# Reading an antibody interface against an RNase P protein

The starting design was an antibody Fv set against the ribonuclease P protein component of an unclassified Parcubacteria group bacterium. All structures and binding effects here are model predictions, not experimental findings.

Target: MLPKPHRLNRSKDISHVFQKGRSFFTKILGFKVVKNHLGVSRFGIITSIKVEKRATKRNKIKRRIREIIRLKLPDIKEGYDFLIIALPPIVDKNYQEISETIHQILQKLKLLNK

Starting design: VH: EVQLVESGGGLIQPGGSLRLSCAASGLAFDYHDMSWVRQAPGKGLEWVSVINMRGSAYYADSVKGRFTISRDNSKNTLYLQMNSLRAEDTAVYYCARINIALDSWGQGTLVTVSS VL: DIQMTQSPSSLSASVGDRVTITCQASQDIEDFLNWYQQKPGKAPKLLIYDADSLQTGVPSRFSGSGSGTDFTFTISSLQPEDIATYYCQQSYGDRWTFGQGTRLEIK

Here is the predicted structure of the unmutated complex.
């Protein structure tokens, strides 16, 4: 579970990221990211019925992504709002494959601390 | 493999209207922001418009108020409605996907605006 | 709108030469500057994004650098297939703009 300051859950804030965020997508998941001016980074995770029809399996995908982000949190730049969007092929991927993909996206977006 | 195929170009008189289509395949279309870029014959590239995955749109000043970008996610299709066409709108129109930058492009469709 | 000015407008170079193209923005655009290659009769192709990041599948002889207002695109050793027009493009604002293009020919 992400610490409360790092949760992006308000509809207005999520809409802002969709409208203004820069996008980087791979085959299995993508990011939308925008600066927030809060001094902390916040994360929302999006899955849909198009990815997986069963709620229990959608929740498993979300928990894996949350755990990956929680463990990487010290390495992620602060001050950004992130939406992490699961794509249908993610259902066939293990934890490590998802973790490596997330790391690559953060690296490509220059959102990791050095 | 991402494929973008534009259609609907042609010859039209000034003041006329035309709708361009871009059929997309090989991507999760619903999740991508999309753009139109044009190129007048013998000239450089000009960005025209963008639409995000939720349907919000931005336009170049040269087309604002005359062109409307839209998308139909059920058909994996991007549209550009062009009204009040002018001679300077003559160009090849490209459809492109946004992934940080314009990382996938169609081959373009020619629009000619001539009396 | 943010104006993008490329230099030179055209150039000729020999195979194996180092080629440099510059792009200047009318305001600070951080590193949100992209480079495209367009071969005659073809659609543009993304080479470099965010000033210095190489797009997947693009040969390593292509590179970019810069931030703020001044940007450079380099081909370290020109190849015959690099004949094209090259465009810079800013993605900083809501409305994107391209440079006017640089036409590259082989001597």
């Amino acid at each position: 579970m992400l610490p409360k300051p790092h949760r992006l859950n308000r509809s207005k804030d999520i809409s802002h990221v969709f409208q203004k965020g820069r996008s980087f997508f791979t085959k299995i998941l993508g990011f939308k990211v925008v600066k927030n001016h809060l001094g902390v980074s916040r994360f929302g995770i999006i899955t849909s019925i198009k990815v997986e029809k069963r709620a229990t399996k959608r929740n498993k995908i979300k928990r894996r992504i949350r755990e990956i982000i929680r463990l990487k949190l010290p390495d992620i730049k602060e001050g950004y709002d992130f939406l992490i969007i699961a794509l249908p092929p993610i259902v066939d991927k293990n934890y490590q494959e998802i973790s490596e993909t997330i790391h690559q996206i953060l690296q490509k977006l220059k959102l990791l601390n050095k | 493999e991402v494929q973008l195929v534009e259609s609907g170009g042609g010859l039209i008189q000034p003041g006329g209207s035309l709708r361009l289509s871009c059929a997309a395949s090989g991507l999760a279309f619903d999740y991508h922001d999309m753009s139109w870029v044009r190129q007048a014959p013998g000239k450089g590239l000009e960005w025209v418009s963008v639409i995000n995955m939720r349907g919000s749109a931005y336009y170049a000043d040269s087309v604002k108020g005359r062109f409307t970008i839209s998308r139909d996610n059920s058909k994996n299709t991007l549209y550009l409605q062009m009204n009040s066409l002018r001679a300077e709108d003559t160009a090849v129109y490209y459809c492109a996907r946004i992934n940080i930058a314009l990382d996938s492009w169609g081959q373009g469709t020619l629009v000619t605006v001539s009396s | 709108d943010i104006q993008m000015t490329q230099s030179p407008s055209s150039l000729s170079a020999s195979v194996g030469d180092r080629v440099t193209i510059t792009c200047q923005a009318s305001q600070d655009i951080e590193d949100f500057l992209n480079w495209y290659q367009q071969k005659p009769g073809k659609a543009p192709k993304l080479l470099i994004y965010d000033a210095d990041s190489l797009q997947t599948g693009v040969p390593s002889r292509f590179s970019g650098s810069g931030s703020g207002t001044d940007f450079t695109f380099t081909i370290s050793s020109l190849q015959p297939e690099d004949i094209a027009t090259y465009y810079c493009q800013q993605s900083y604002g809501d409305r994107w703009t391209f440079g006017q293009g640089t036409r590259l020919e082989i001597k």

Residues are numbered sequentially along each chain. Heavy-chain Y31, H32, N99 and I100 gathered around the target's S23–F25 strand, while heavy-chain M53 and R54 lay against target F18. Acidic residues on both antibody chains paired with target K20, R22, K32, K50 and K110. Each variant was built on the best design so far, called the reference, and compared with it.

## 1. Light-chain D50N

My read on light-chain D50N: probably a gain in predicted affinity. In CDR-L2, the salt bridge to target R22 became a hydrogen bond, and the backbone hydrogen bond to target K110 survived. Heavy-chain Y31, M53 and Y58 added packing on target P88, I85 and Q19, respectively, so the benefit may have come from better overall seating. This became the reference.

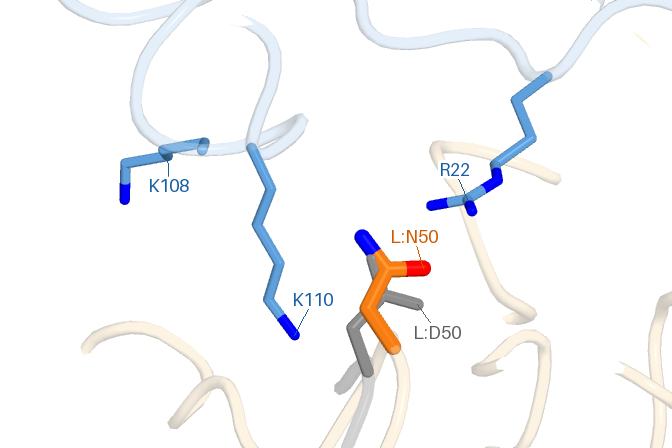
Light-chain D50N beside target R22, K108 and K110, with the old side chain gray, the new one orange and target residues blue. The close-ups each come from a single predicted structure, whose polar contacts are dashed; the text counts only contacts that most of the models share.

## 2. Heavy-chain A28F, light-chain S53K and D94N

With heavy-chain A28F and light-chain S53K and D94N in place, predicted binding stayed level. The phenylalanine reached target P88 and P89, and the lysine lay against target K108 and K110. However, the asparagine gave up a salt bridge to target K20, and the packing gained in variant 1 disappeared. Gains and losses may have cancelled, and the reference stood.

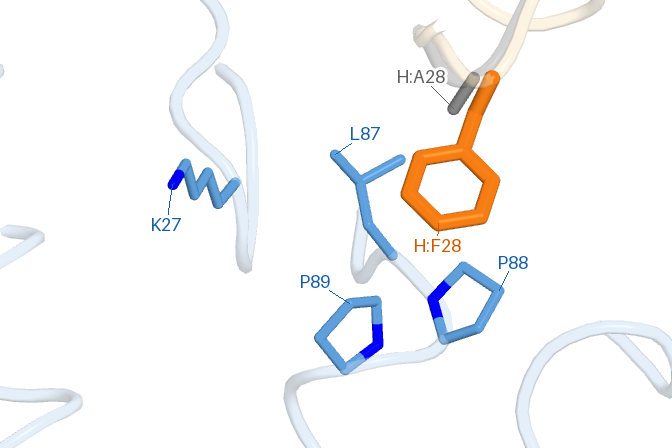
Heavy-chain A28F near target L87, P88 and P89.

## 3. Light-chain F32Q

Light-chain F32Q was a probable wash in the model and was not kept. Glutamine rested against target R22 as phenylalanine had, suggesting that this CDR-L1 contact did not require an aromatic ring.

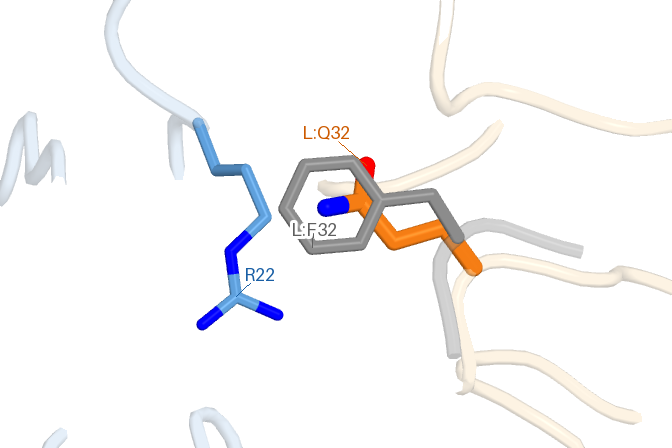
Light-chain F32Q beside target R22.

## 4. Heavy-chain N99V

The computed change in binding for heavy-chain N99V was a large decrease. Valine still hydrogen-bonded to the backbone of target F25 but no longer packed on target F24. Neighbouring heavy-chain I100 lost its backbone hydrogen bond to target S23 and its contact with target L109. The branched side chain may have disturbed how CDR-H3 met the strand, and asparagine stayed.

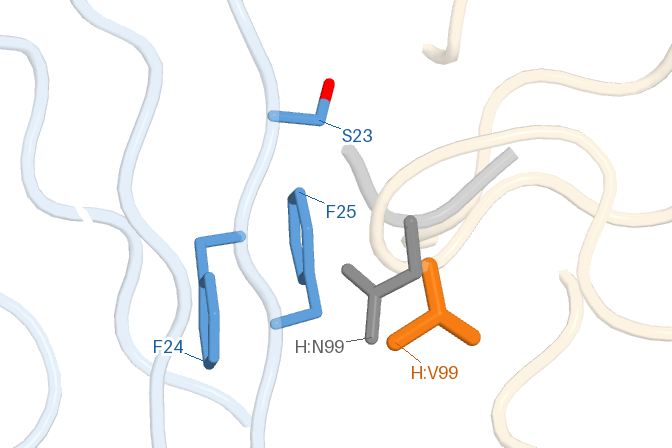
Heavy-chain N99V against target S23, F24 and F25.

## 5. Heavy-chain I100V

For heavy-chain I100V, I read the prediction as probably no real difference. The shorter side chain lost target L109 but touched R22, and it kept both the F24 packing and the backbone bond to S23. Beside variant 4, this suggests that backbone pairing mattered more than reaching L109. The reference was unchanged.

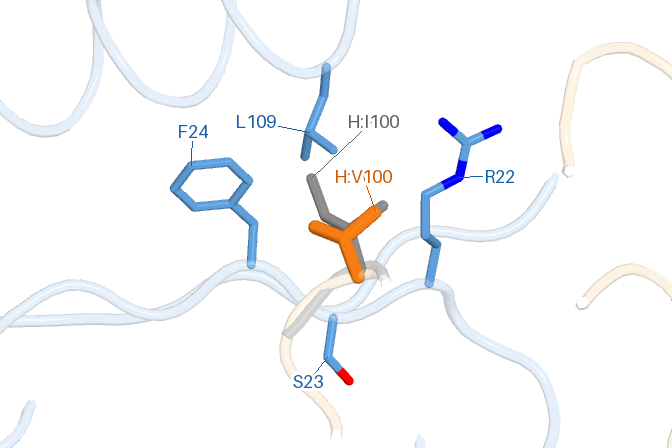
Heavy-chain I100V among target R22, S23, F24 and L109.

## 6. Heavy-chain D33S, light-chain D52V and D94Q

Once heavy-chain D33S and light-chain D52V and D94Q went in, predicted binding fell sharply. Salt bridges to target K32, K110 and K20 vanished together, with little in their place. Removing so much negative charge opposite a lysine-rich surface was plausibly costly, though no single replacement can be blamed. None was kept.

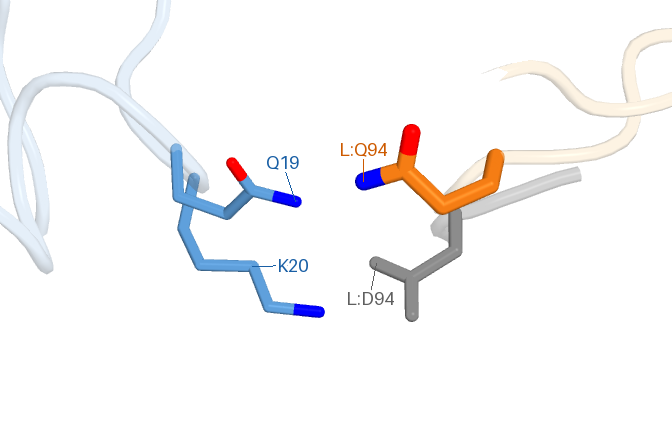
Light-chain D94Q near target Q19 and K20.

## 7. Heavy-chain D30E and Y31V, light-chain D31W

Heavy-chain D30E and Y31V with light-chain D31W came out as a likely wash in the prediction. Glutamate lost the bridge to target K50, and valine kept target F25 and L87 but not I85 or P88. Tryptophan traded bridges to target R22 and K110 for packing on K110, which may have offset the heavy-chain losses. The reference held.

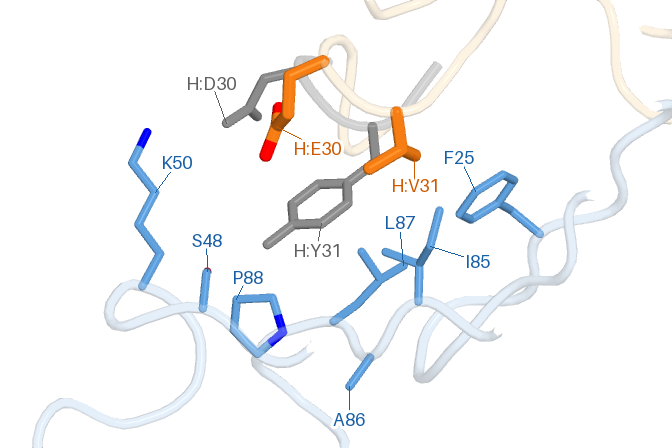
Heavy-chain Y31V and D30E near target F25, K50, I85, L87 and P88.

## 8. Heavy-chain H32Y, light-chain D31F

For heavy-chain H32Y with light-chain D31F, the calculation returned an increase in binding. Tyrosine took over histidine's packing on target F25, while phenylalanine exchanged the R22 and K110 salt bridges for packing on target K110. A ring can cover the hydrocarbon stem of a lysine, which may have helped, but the two effects could not be separated. Both entered the reference.

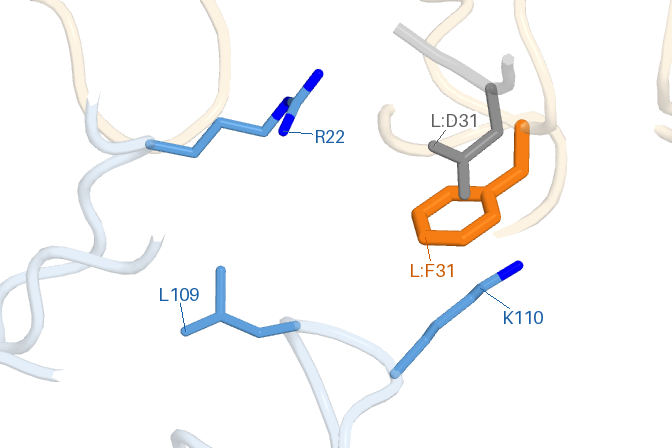
Light-chain D31F beside target R22, L109 and K110.

## 9. Heavy-chain S56D, light-chain F32L and D94Y

My reading of heavy-chain S56D with light-chain F32L and D94Y: probably higher predicted affinity. The new aspartate only grazed target Q19, leucine kept the contact with target R22, and tyrosine lay against target K20 without the former salt bridge. Elsewhere, heavy-chain R54 gained packing and a hydrogen bond at target S15, and light-chain F31 reached target R22. The credit could not be divided, and all three were carried forward.

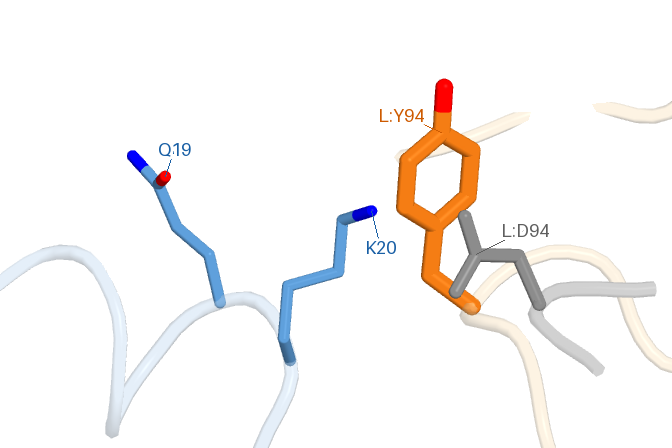
Light-chain D94Y beside target Q19 and K20.

## 10. Heavy-chain Y32W and R54Y

With heavy-chain Y32W and R54Y installed, modelled binding dropped steeply. Tryptophan still packed on target F25, but heavy-chain Y31 lost target P88. The new tyrosine kept target F18 while giving up both of arginine's interactions with S15. Either the bulkier ring or the lost polar reach could have been responsible, and both replacements were discarded.

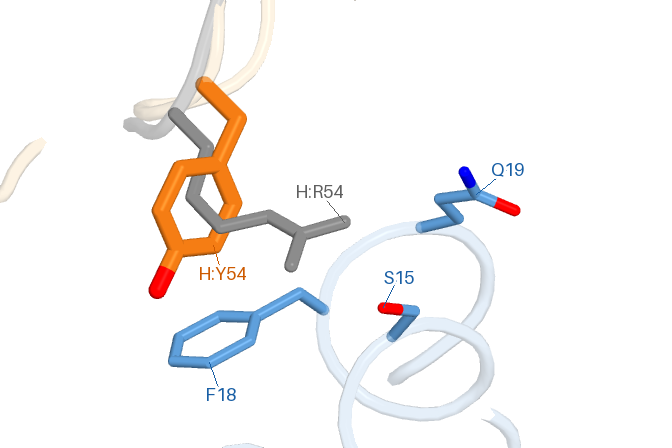
Heavy-chain R54Y near target S15, F18 and Q19.

## 11. Heavy-chain Y31L

Heavy-chain Y31L was a probable impairment in the model, and a large one, so tyrosine stayed. Its ring had spanned target F25, I85, L87 and P88, whereas leucine reached only F25 and L87. Light-chain F31 also slipped off target R22. Coverage of this hydrophobic patch appeared to matter, although valine had lost the same patch contacts in variant 7, where accompanying replacements may have masked the cost.

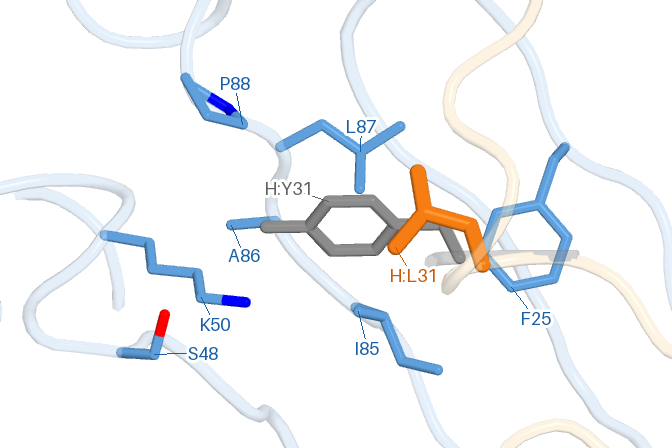
Heavy-chain Y31L against target F25, I85, L87 and P88.

## 12. Heavy-chain N52D and D56S

The computed binding change for heavy-chain N52D with D56S was essentially none. Aspartate lost asparagine's hydrogen bond to the backbone of target F18, while serine settled against target Q19. That bond was apparently dispensable or compensated for, and the reference remained.

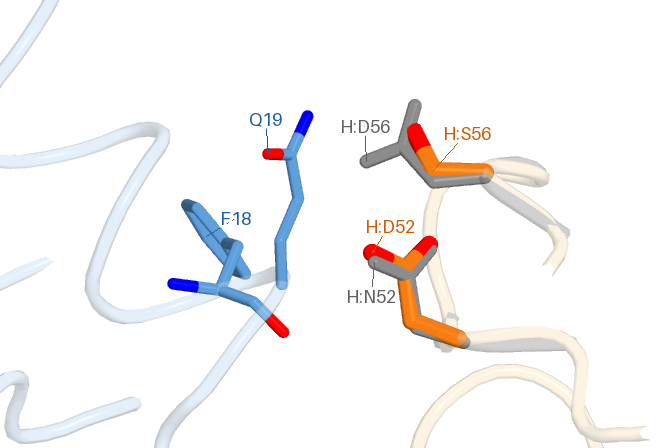
Heavy-chain N52D and D56S near target F18 and Q19.

## 13. Heavy-chain N52E, light-chain D52E

I read heavy-chain N52E with light-chain D52E as probably a large loss in predicted affinity. The light-chain glutamate preserved the bridge to target K110. The heavy-chain glutamate left the target F18 backbone for Q19, and heavy-chain R54 lost its hydrogen bond to target S15, which had survived variant 12. The longer side chain may have displaced CDR-H2, though it was not tested alone. Neither was kept.

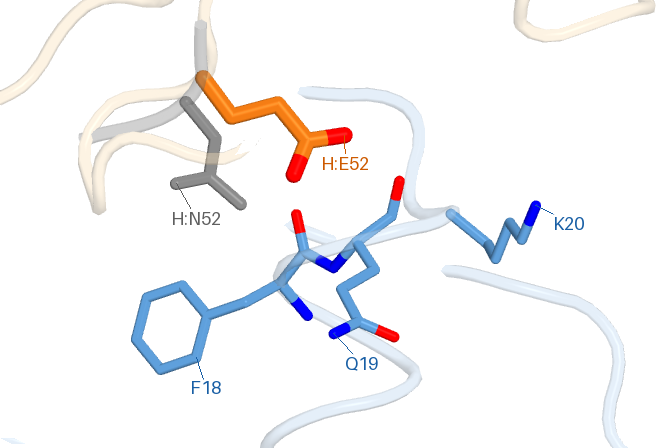
Heavy-chain N52E beside target F18, Q19 and K20.

## 14. Heavy-chain Y58V

With heavy-chain Y58V in place, expected binding held steady. Tyrosine by now only brushed target Q19, and valine made no lasting contact, so there was apparently little to lose. The reference was retained.

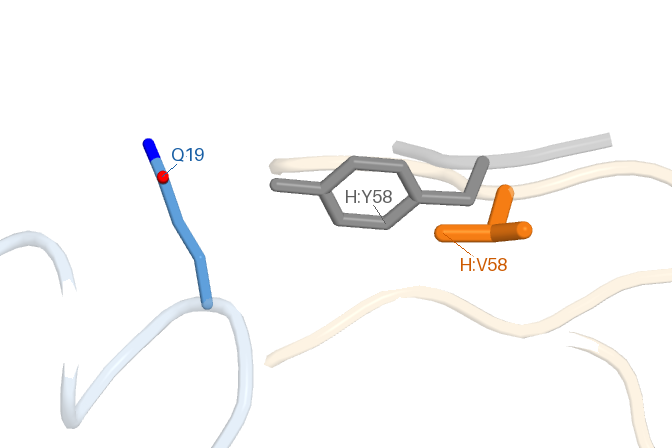
Heavy-chain Y58V near target Q19.

## 15. Heavy-chain Y31S

Heavy-chain Y31S registered as a probable impairment of predicted binding and was dropped. Like leucine, serine kept target F25 and L87 but missed I85 and P88. Heavy-chain M53 gained contact with target F25, perhaps softening the loss, but the contacts did not clearly explain why serine cost less than leucine.

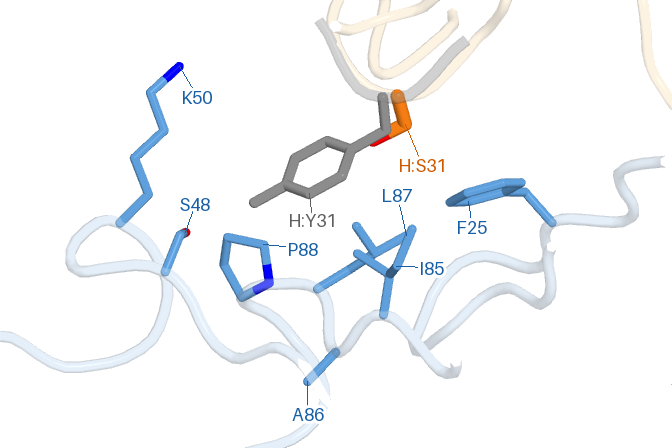
Heavy-chain Y31S against target F25, I85, L87 and P88.

## The final design

The best design was variant 9, predicted to bind far better than the start, with a confidently modelled interface. It carried heavy-chain H32Y and S56D, plus light-chain D31F, F32L, D50N and D94Y.

Final design: VH: EVQLVESGGGLIQPGGSLRLSCAASGLAFDYYDMSWVRQAPGKGLEWVSVINMRGDAYYADSVKGRFTISRDNSKNTLYLQMNSLRAEDTAVYYCARINIALDSWGQGTLVTVSS VL: DIQMTQSPSSLSASVGDRVTITCQASQDIEFLLNWYQQKPGKAPKLLIYNADSLQTGVPSRFSGSGSGTDFTFTISSLQPEDIATYYCQQSYGYRWTFGQGTRLEIK

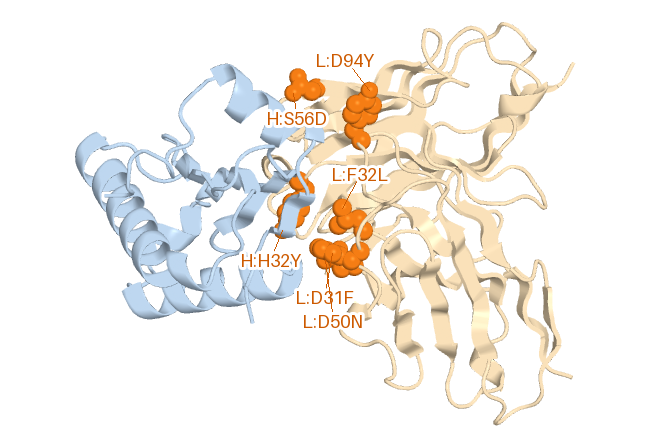
The whole final complex, with the target pale blue, the binder pale orange and side chains that differ from the start as orange spheres.

## What this target wants

The predictions favored a broad aromatic side chain at heavy-chain 31, covering target F25, I85, L87 and P88. They also favored asparagine at heavy-chain 99, with isoleucine or valine at 100 maintaining the backbone bond to target S23. The best combination placed tyrosine at heavy-chain 32 against target F25 and kept heavy-chain R54 reaching target S15.

On the basic surface, the favored design mixed packing with charge. Light-chain F31 and Y94 lay against target R22, K110 and K20, with neutral N50 near K110, while heavy-chain D30 and D33 and light-chain E30 and D52 formed salt bridges. Light-chain 32 and heavy-chain 58 looked tolerant.

The predictions argued against shrinking heavy-chain Y31 or putting valine at heavy-chain 99. Less certainly, because these changes came in groups, they disfavored glutamate at heavy-chain 52, pairing heavy-chain W32 with Y54, and stripping several salt bridges without supplying packing in return.